# Interface variants of a minibinder against phloem sap 13 kDa protein 1

A tryptophan, set in a loop just ahead of a Cys-Gly-Pro-Cys motif, is the landmark of this site on phloem sap 13 kDa protein 1 from Mesangiospermae. All structures and binding outcomes described here are computed, and none is measured.

Target sequence: MGQLFSSPAADEGNSPVVAIHSENAWNDHWKSHKDSSKLMVIDFSASWCGPCRFIEPAFKAMAAKYTDVVFVKIDVDELSEVAQQWQVQAMPTFVLVKGGSEVGRVVGAKKDELEKKIEQLRA

Starting binder sequence: VKIKESNLSKKERRKIWFKNLLKQSAKEFEEFIEDLKRDFGLTEEEAEEQKKTYYPLMDKFAAKQ

In silico complex, binder last:
Amino acid sequence: MGQLFSSPAADEGNSPVVAIHSENAWNDHWKSHKDSSKLMVIDFSASWCGPCRFIEPAFKAMAAKYTDVVFVKIDVDELSEVAQQWQVQAMPTFVLVKGGSEVGRVVGAKKDELEKKIEQLRA
Amino acid sequence: VKIKESNLSKKERRKIWFKNLLKQSAKEFEEFIEDLKRDFGLTEEEAEEQKKTYYPLMDKFAAKQ
């Protein structure tokens, strides 16, 4: 079995959602994206947050549907400095970024509202 | 302005931010439960089960901060 040592931490190829686990990884990802015209959606979540877990399947489905949009997941307990920088004040929070700037934000597990904003902003 | 920020360590600012995050997230959780009742027919029993799971888990992670 050639996959005994699979590295799931940066498993971008097996999941459309990019999970970021360190500030260095966030900084590298940000550098590669901030000059892009693609919409990026950042899911700020935590394992203690039930609503975050409720919306997670929908978030993953959106990532599979909108392949022209970058979907990122950040755990606020792991990356609290990044979450503070983006002024995350409640869980879950979804920040929508385009051209290096926040263009939208959804607070709460509001999957219809989130998908509506993605549809509007991905163009 | 400067005195408050310059007197707090990064760790202290994180604690204040995290306490507020938990407070606001509990508010969002309660609103989420009410939305489920209204929009998806969540029963009072199911809502209480969600609360019994959420608050102890939240408290556990708060204690680690």

Helix 1 of the 65-residue binder runs from target residues S80, A83 and Q84, along the V88–M91 loop, to P51 and F54. Side chains from both binder helices gather around the tryptophan, target W48. Each variant is built on and ranked against the current lead, initially the starting design. Changes always refer to binder residues.

## Helix 1 and the borders of the site

If the binder undergoes E28Y, its complex with the target is predicted to form about as readily. Binder E28, on helix 1, lies against target V107. Tyrosine keeps that contact and also reaches target A90, but the added surface brings no evident benefit, and the starting design remains the lead.

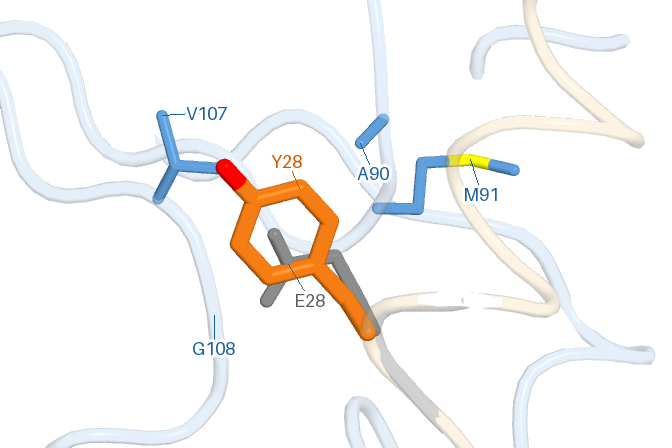
E28Y beside target A90, M91, V107 and G108, with the old side chain in gray, the new one in orange and target residues in blue. Here and below, any dashes link polar atoms that lie close in one sampled model; some don't hold up in repeat predictions, and the text doesn't count them.

With F40Y/F61A, the modelled hold of the binder on the target tightens. On helix 1, F40 has no consistent partner, whereas Y40 rests against target F54 and hydrogen-bonds to target K111. On helix 2, A61 still meets target W48, which binder L21 now contacts too. The new hydroxyl may help, as may reduced bulk beside the tryptophan, but their effects cannot be separated. Both changes are carried forward.

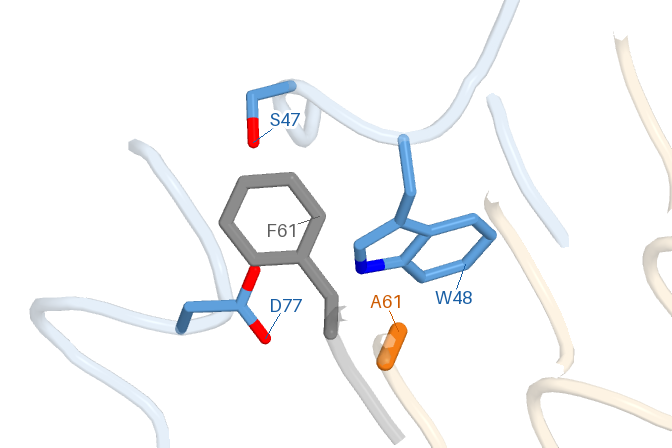
F61A with target S47, W48 and D77.

Predicted binding after E31P/F32M is weaker. In helix 1, binder E31 gives up a salt bridge to target K110. Binder F32 covers target P51, F54 and A109, while methionine lies against P51 and P92, and neighbouring contacts rearrange. Proline, which lacks a backbone NH, may also disturb the helix. Either change could be responsible, and neither is kept.

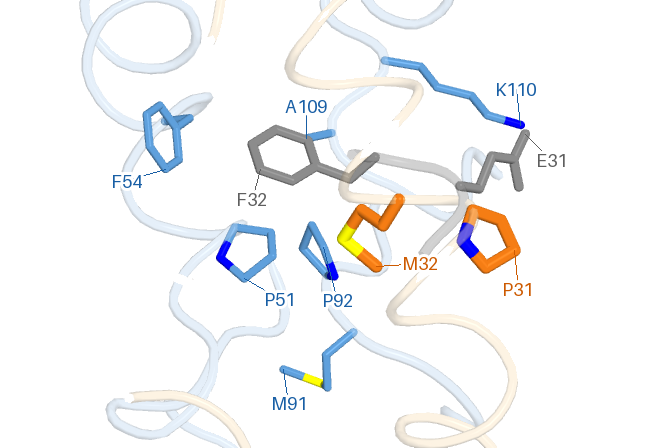
E31P/F32M among target P51, F54, P92, A109 and K110.

The computed assessment of E28L is that it probably makes no real difference to affinity. Like tyrosine, leucine retains target V107 and adds A90. Acidic, aromatic and aliphatic side chains thus perform alike, suggesting a permissive position. The current lead retains E28.

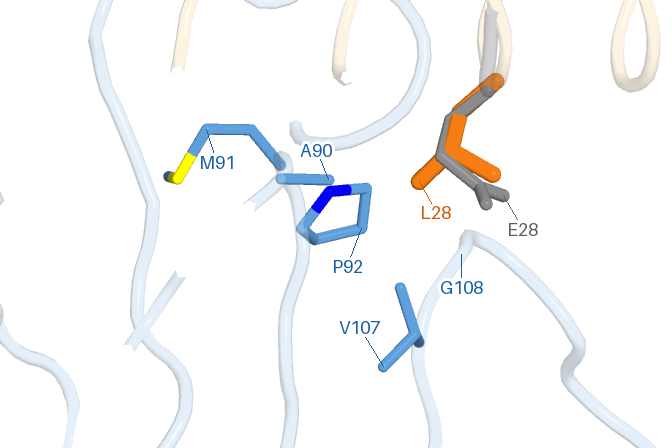
E28L near target A90, M91, P92, V107 and G108.

## The N-terminal side and the periphery

The prediction for W17H/Q24W is severely impaired binding. In helix 1 of the current lead, W17 lies across target S80, A83 and Q84 and hydrogen-bonds to the V88 backbone, while binder Q24 meets target A90. The variant cannot be placed reliably, so its contacts are unknown. A smaller, more polar ring at 17 and extra bulk at 24 are both plausible causes, and the pair is dropped.

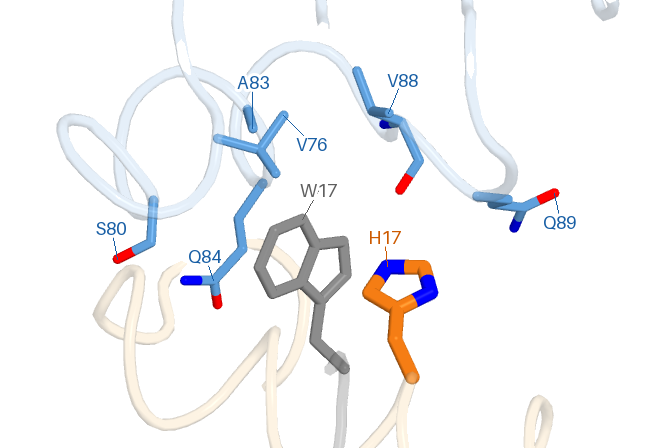
W17H overlaid on the earlier design's pose, with target S80, A83, Q84 and V88.

Relative to the current lead, K4N/K60Y is expected to do essentially nothing to binding. Binder position 4 is in a loop and position 60 is on helix 2. Neither engages the target consistently before or after the change, which fits the neutral result. Both lysines stay.

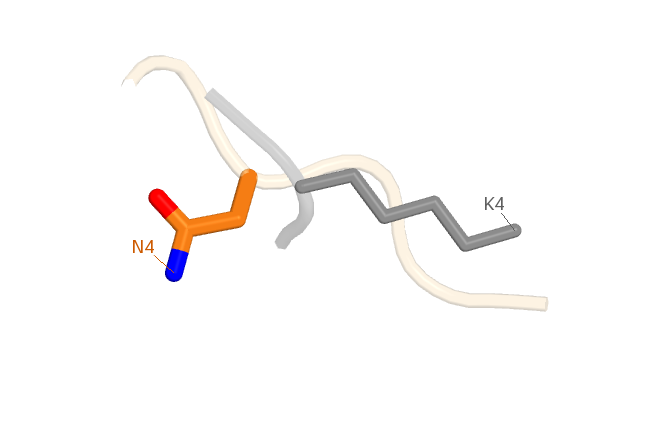
K4N, with no target residue close enough to be drawn.

If the binder carries W17M, the complex is predicted to form far less readily. No dependable binding arrangement emerges once the indole against target S80, A83 and Q84 is removed. This single change shows that position 17 matters in its own right, probably because a narrow, flexible side chain cannot replace a broad ring surface. W17 is retained.

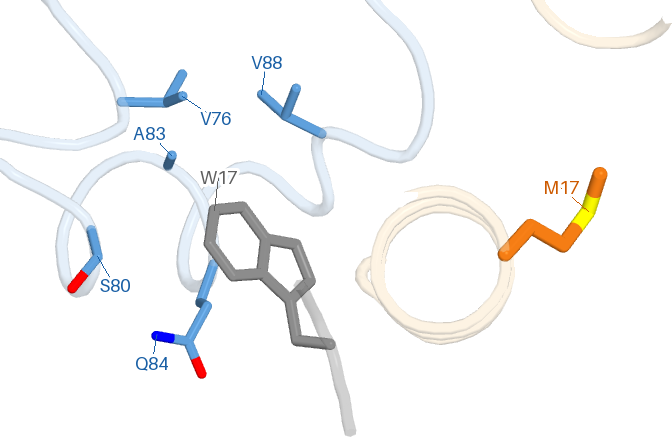
W17M superimposed on the earlier design's pose, beside target V76, S80, A83, Q84 and V88.

## Around target P51 and W48

With F29S, the computed hold on the target loosens. Serine at this helix 1 position still contacts target P51, but binder Y40 loses its contact with target F54. Aromatic rings pair well with proline, and a small polar side chain probably covers it less effectively. The current lead keeps F29.

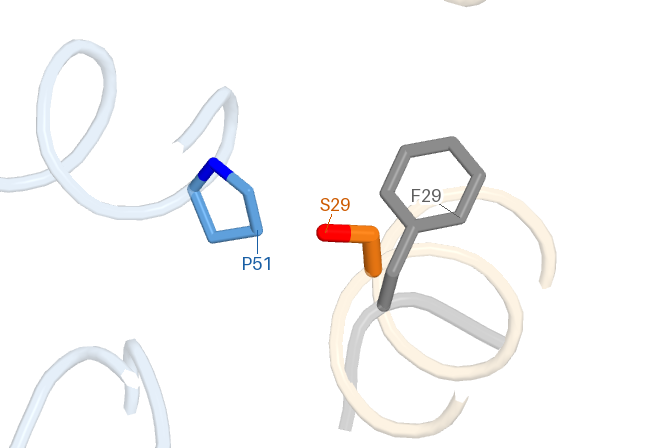
F29S next to target P51.

Binding after M58V is predicted to be much stronger. In the current lead, this helix 2 methionine only grazes target W48, and valine does the same, so the contacts do not explain the gain. A shorter, less flexible side chain might fit better within the binder, although that is conjecture. This variant becomes the current lead.

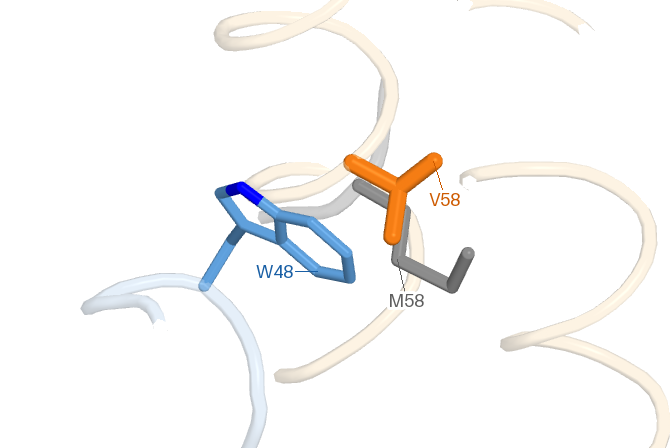
M58V next to target W48.

## The contact face of helix 1

For R14A/F32S, the calculation points to a large loss in affinity. In the current lead, R14 leans on target S80 and Q84, and binder F32 covers target P51, F54 and A109. The variant shortens side chains at widely separated points on the helix and has no well-defined position on the target. The loss cannot be apportioned between the changes, and both are discarded.

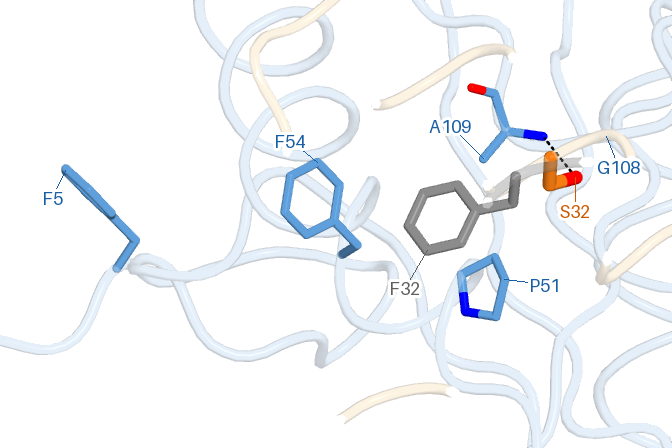
F32S with target F5, P51, F54, G108 and A109.

The modelled result for Q24W/F29Y is greatly impaired binding. Binder Q24 and F29 contact target A90 and P51, respectively, but no trustworthy complex is obtained for their replacements. Tryptophan may crowd the target loop, or the tyrosine hydroxyl may be poorly accommodated. Q24W also appears in the unfavorable W17H/Q24W pair, but neither variant isolates it. The current lead stands.

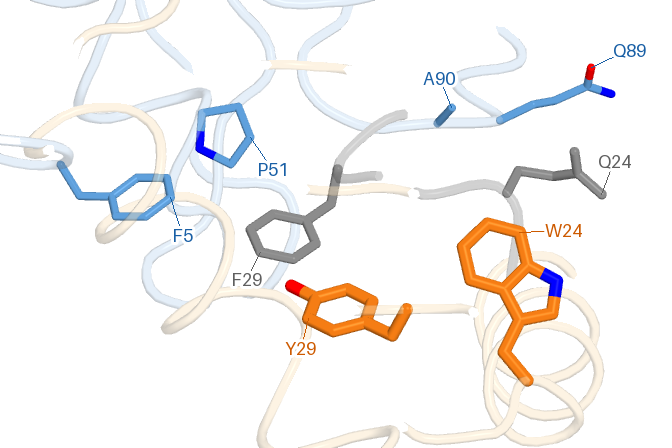
Q24W/F29Y laid onto the earlier design's pose, with target F5, P51, Q89 and A90.

Compared with the current lead, L21H sharply reduces predicted binding. Binder L21 nestles between target W48 and the loop residues V88, Q89, A90 and M91. With histidine, the placement of the binder becomes uncertain. A polar, planar imidazole probably suits this largely nonpolar niche poorly, since burying its nitrogens without partners is costly. L21 stays.

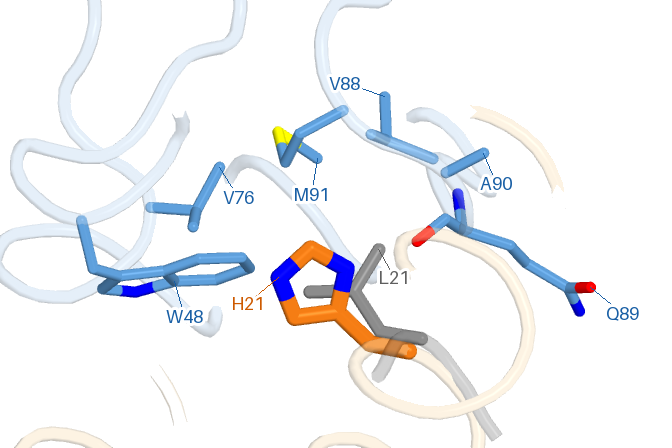
L21H among target W48, V76, V88, Q89, A90 and M91.

If the binder undergoes S25G, its complex is expected to form much less readily. Binder S25 fits against target W48 and M91 and hydrogen-bonds to the M91 backbone, whereas the glycine variant yields no reliable geometry. Glycine both removes the hydroxyl and tends to destabilize helices, and either effect could account for the loss. The serine is kept.

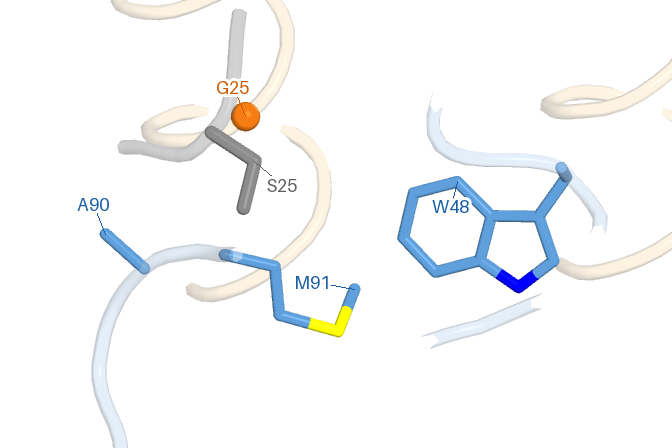
S25G beside target W48, A90 and M91.

With F32D, the predicted hold on the target loosens greatly. Aspartate abandons the ring's contacts with target P51, F54 and A109 and merely brushes G108 and K110. The binder shifts, forming contacts with target Q89, I55 and K111, while its S25 no longer rests against target M91 and its A61 leaves target W48. A short, charged side chain appears ill suited to this hydrophobic patch, and the change is rejected.

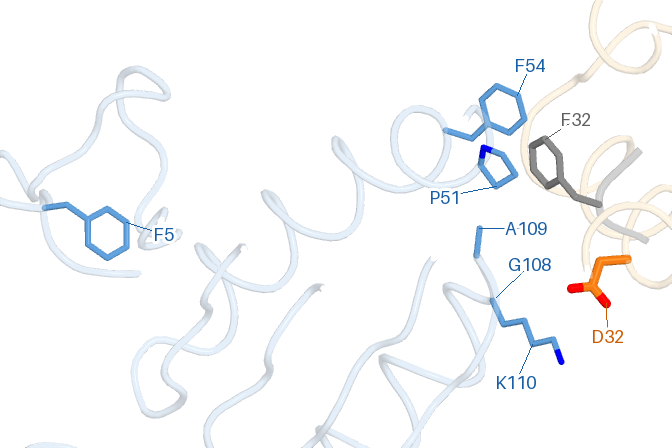
F32D with target P51, F54, G108, A109 and K110.

## Helix 2 and the flanking patches

Computed binding after P56A is stronger. Neither residue at this helix 2 position makes a lasting target contact, but nearby binder Y54 regains the contact with target W48 that it has in the starting design. Replacing proline with helix-favoring alanine plausibly regularizes the helix and helps position its neighbours. P56A joins the current lead.

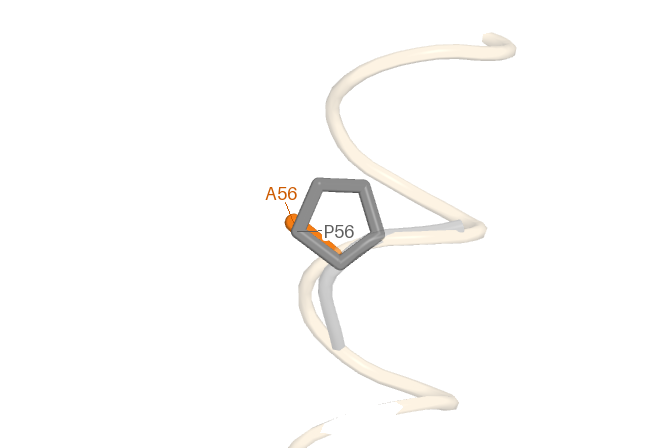
P56A, with no target residue near enough to be shown.

The prediction for W17L suggests a steep drop in affinity. The variant cannot be positioned with confidence, so no new contacts can be assigned. As with methionine, hydrophobicity alone seems insufficient to replace the flat indole against target S80, A83 and Q84. The current lead is unchanged.

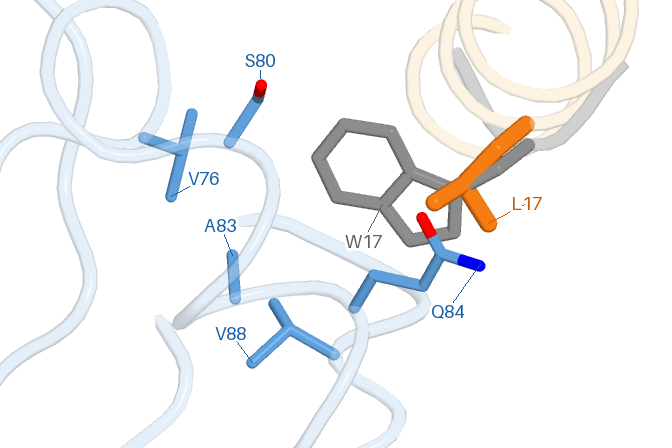
W17L near target V76, S80, A83, Q84 and V88.

The computed outcome for L36D/A61E is strongly impaired binding. On helix 1, L36 touches target F54, and aspartate loses that contact. On helix 2, E61 still lies against target W48 but brings its negative charge close to target D77. Lost hydrophobic contact and charge repulsion may both contribute, and neither change is adopted.

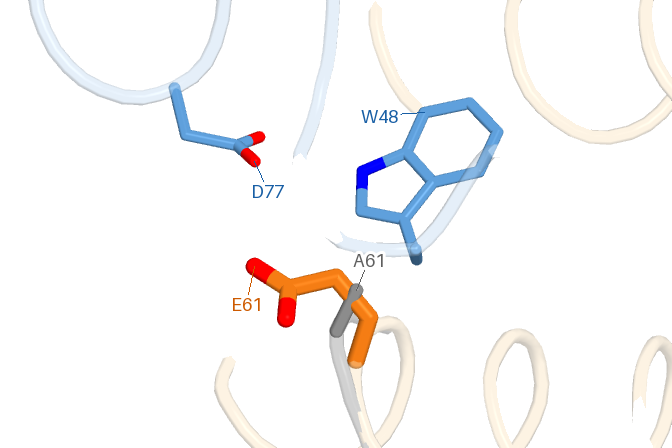
A61E with target W48 and D77.

Relative to the current lead, W17F leaves predicted binding essentially unaltered. Phenylalanine preserves the contacts with target S80, A83 and Q84 but cannot hydrogen-bond to the V88 backbone. Elsewhere, binder R13 gains a salt bridge to target E81, binder R14 a hydrogen bond to the target D77 backbone, and binder F18 a contact with target V76, while binder Y54 leaves target W48. Set against methionine and leucine, this suggests that the aromatic face matters more than the indole hydrogen bond, although the new contacts may compensate. The current lead keeps W17.

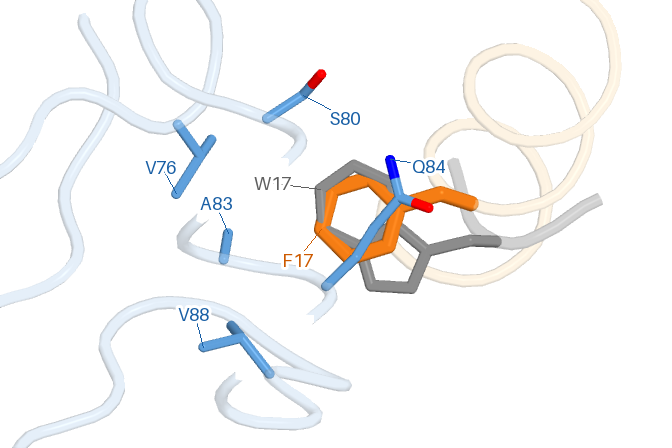
W17F near target V76, S80, A83, Q84 and V88.

## The interface as a whole

The best design in the series carries F40Y/P56A/M58V/F61A. Its predicted binding is far better than that of the starting design, and its interface is modelled with confidence.

Final binder sequence: VKIKESNLSKKERRKIWFKNLLKQSAKEFEEFIEDLKRDYGLTEEEAEEQKKTYYALVDKAAAKQ

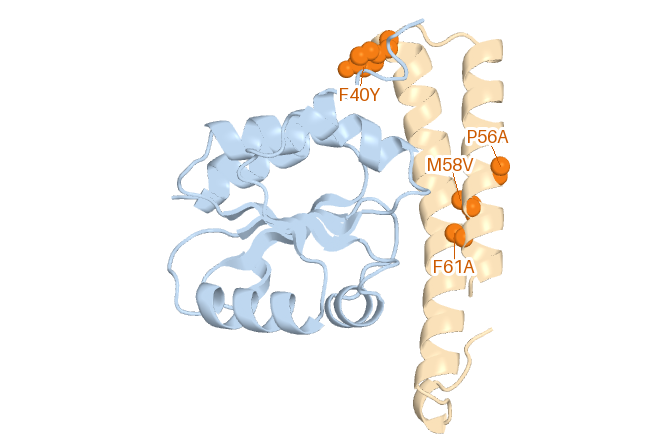
The whole final complex, with the target in pale blue, the binder in pale orange and side chains that differ from the start as orange spheres.

The predictions favor a binder whose first helix carries most of the interface. Position 17 calls for a broad aromatic ring, tryptophan or phenylalanine, against target S80, A83 and Q84. Leucine suits position 21, between target W48 and the V88–M91 loop, and serine suits position 25, where it hydrogen-bonds to the target M91 backbone. Phenylalanines at 29 and 32, accompanied by binder L36 and Y40, cover the hydrophobic patch formed by target P51, F54 and A109. Binder position 28 accepts varied chemistry.

On helix 2, the predictions favor valine at 58 and alanine at 56, although neither has much direct contact with the target. Binder Y54, L57 and A61 lie against target W48, with A61 supported only as part of the F40Y/F61A pair.

The changes to avoid, by these predictions, are non-aromatic residues at 17, histidine at 21, glycine at 25, and small polar or charged side chains facing the target's P51 and F54 patch. Proline within the helices and an acidic side chain near target D77 also look unfavorable, although the evidence at binder positions 31 and 61 comes only from paired changes.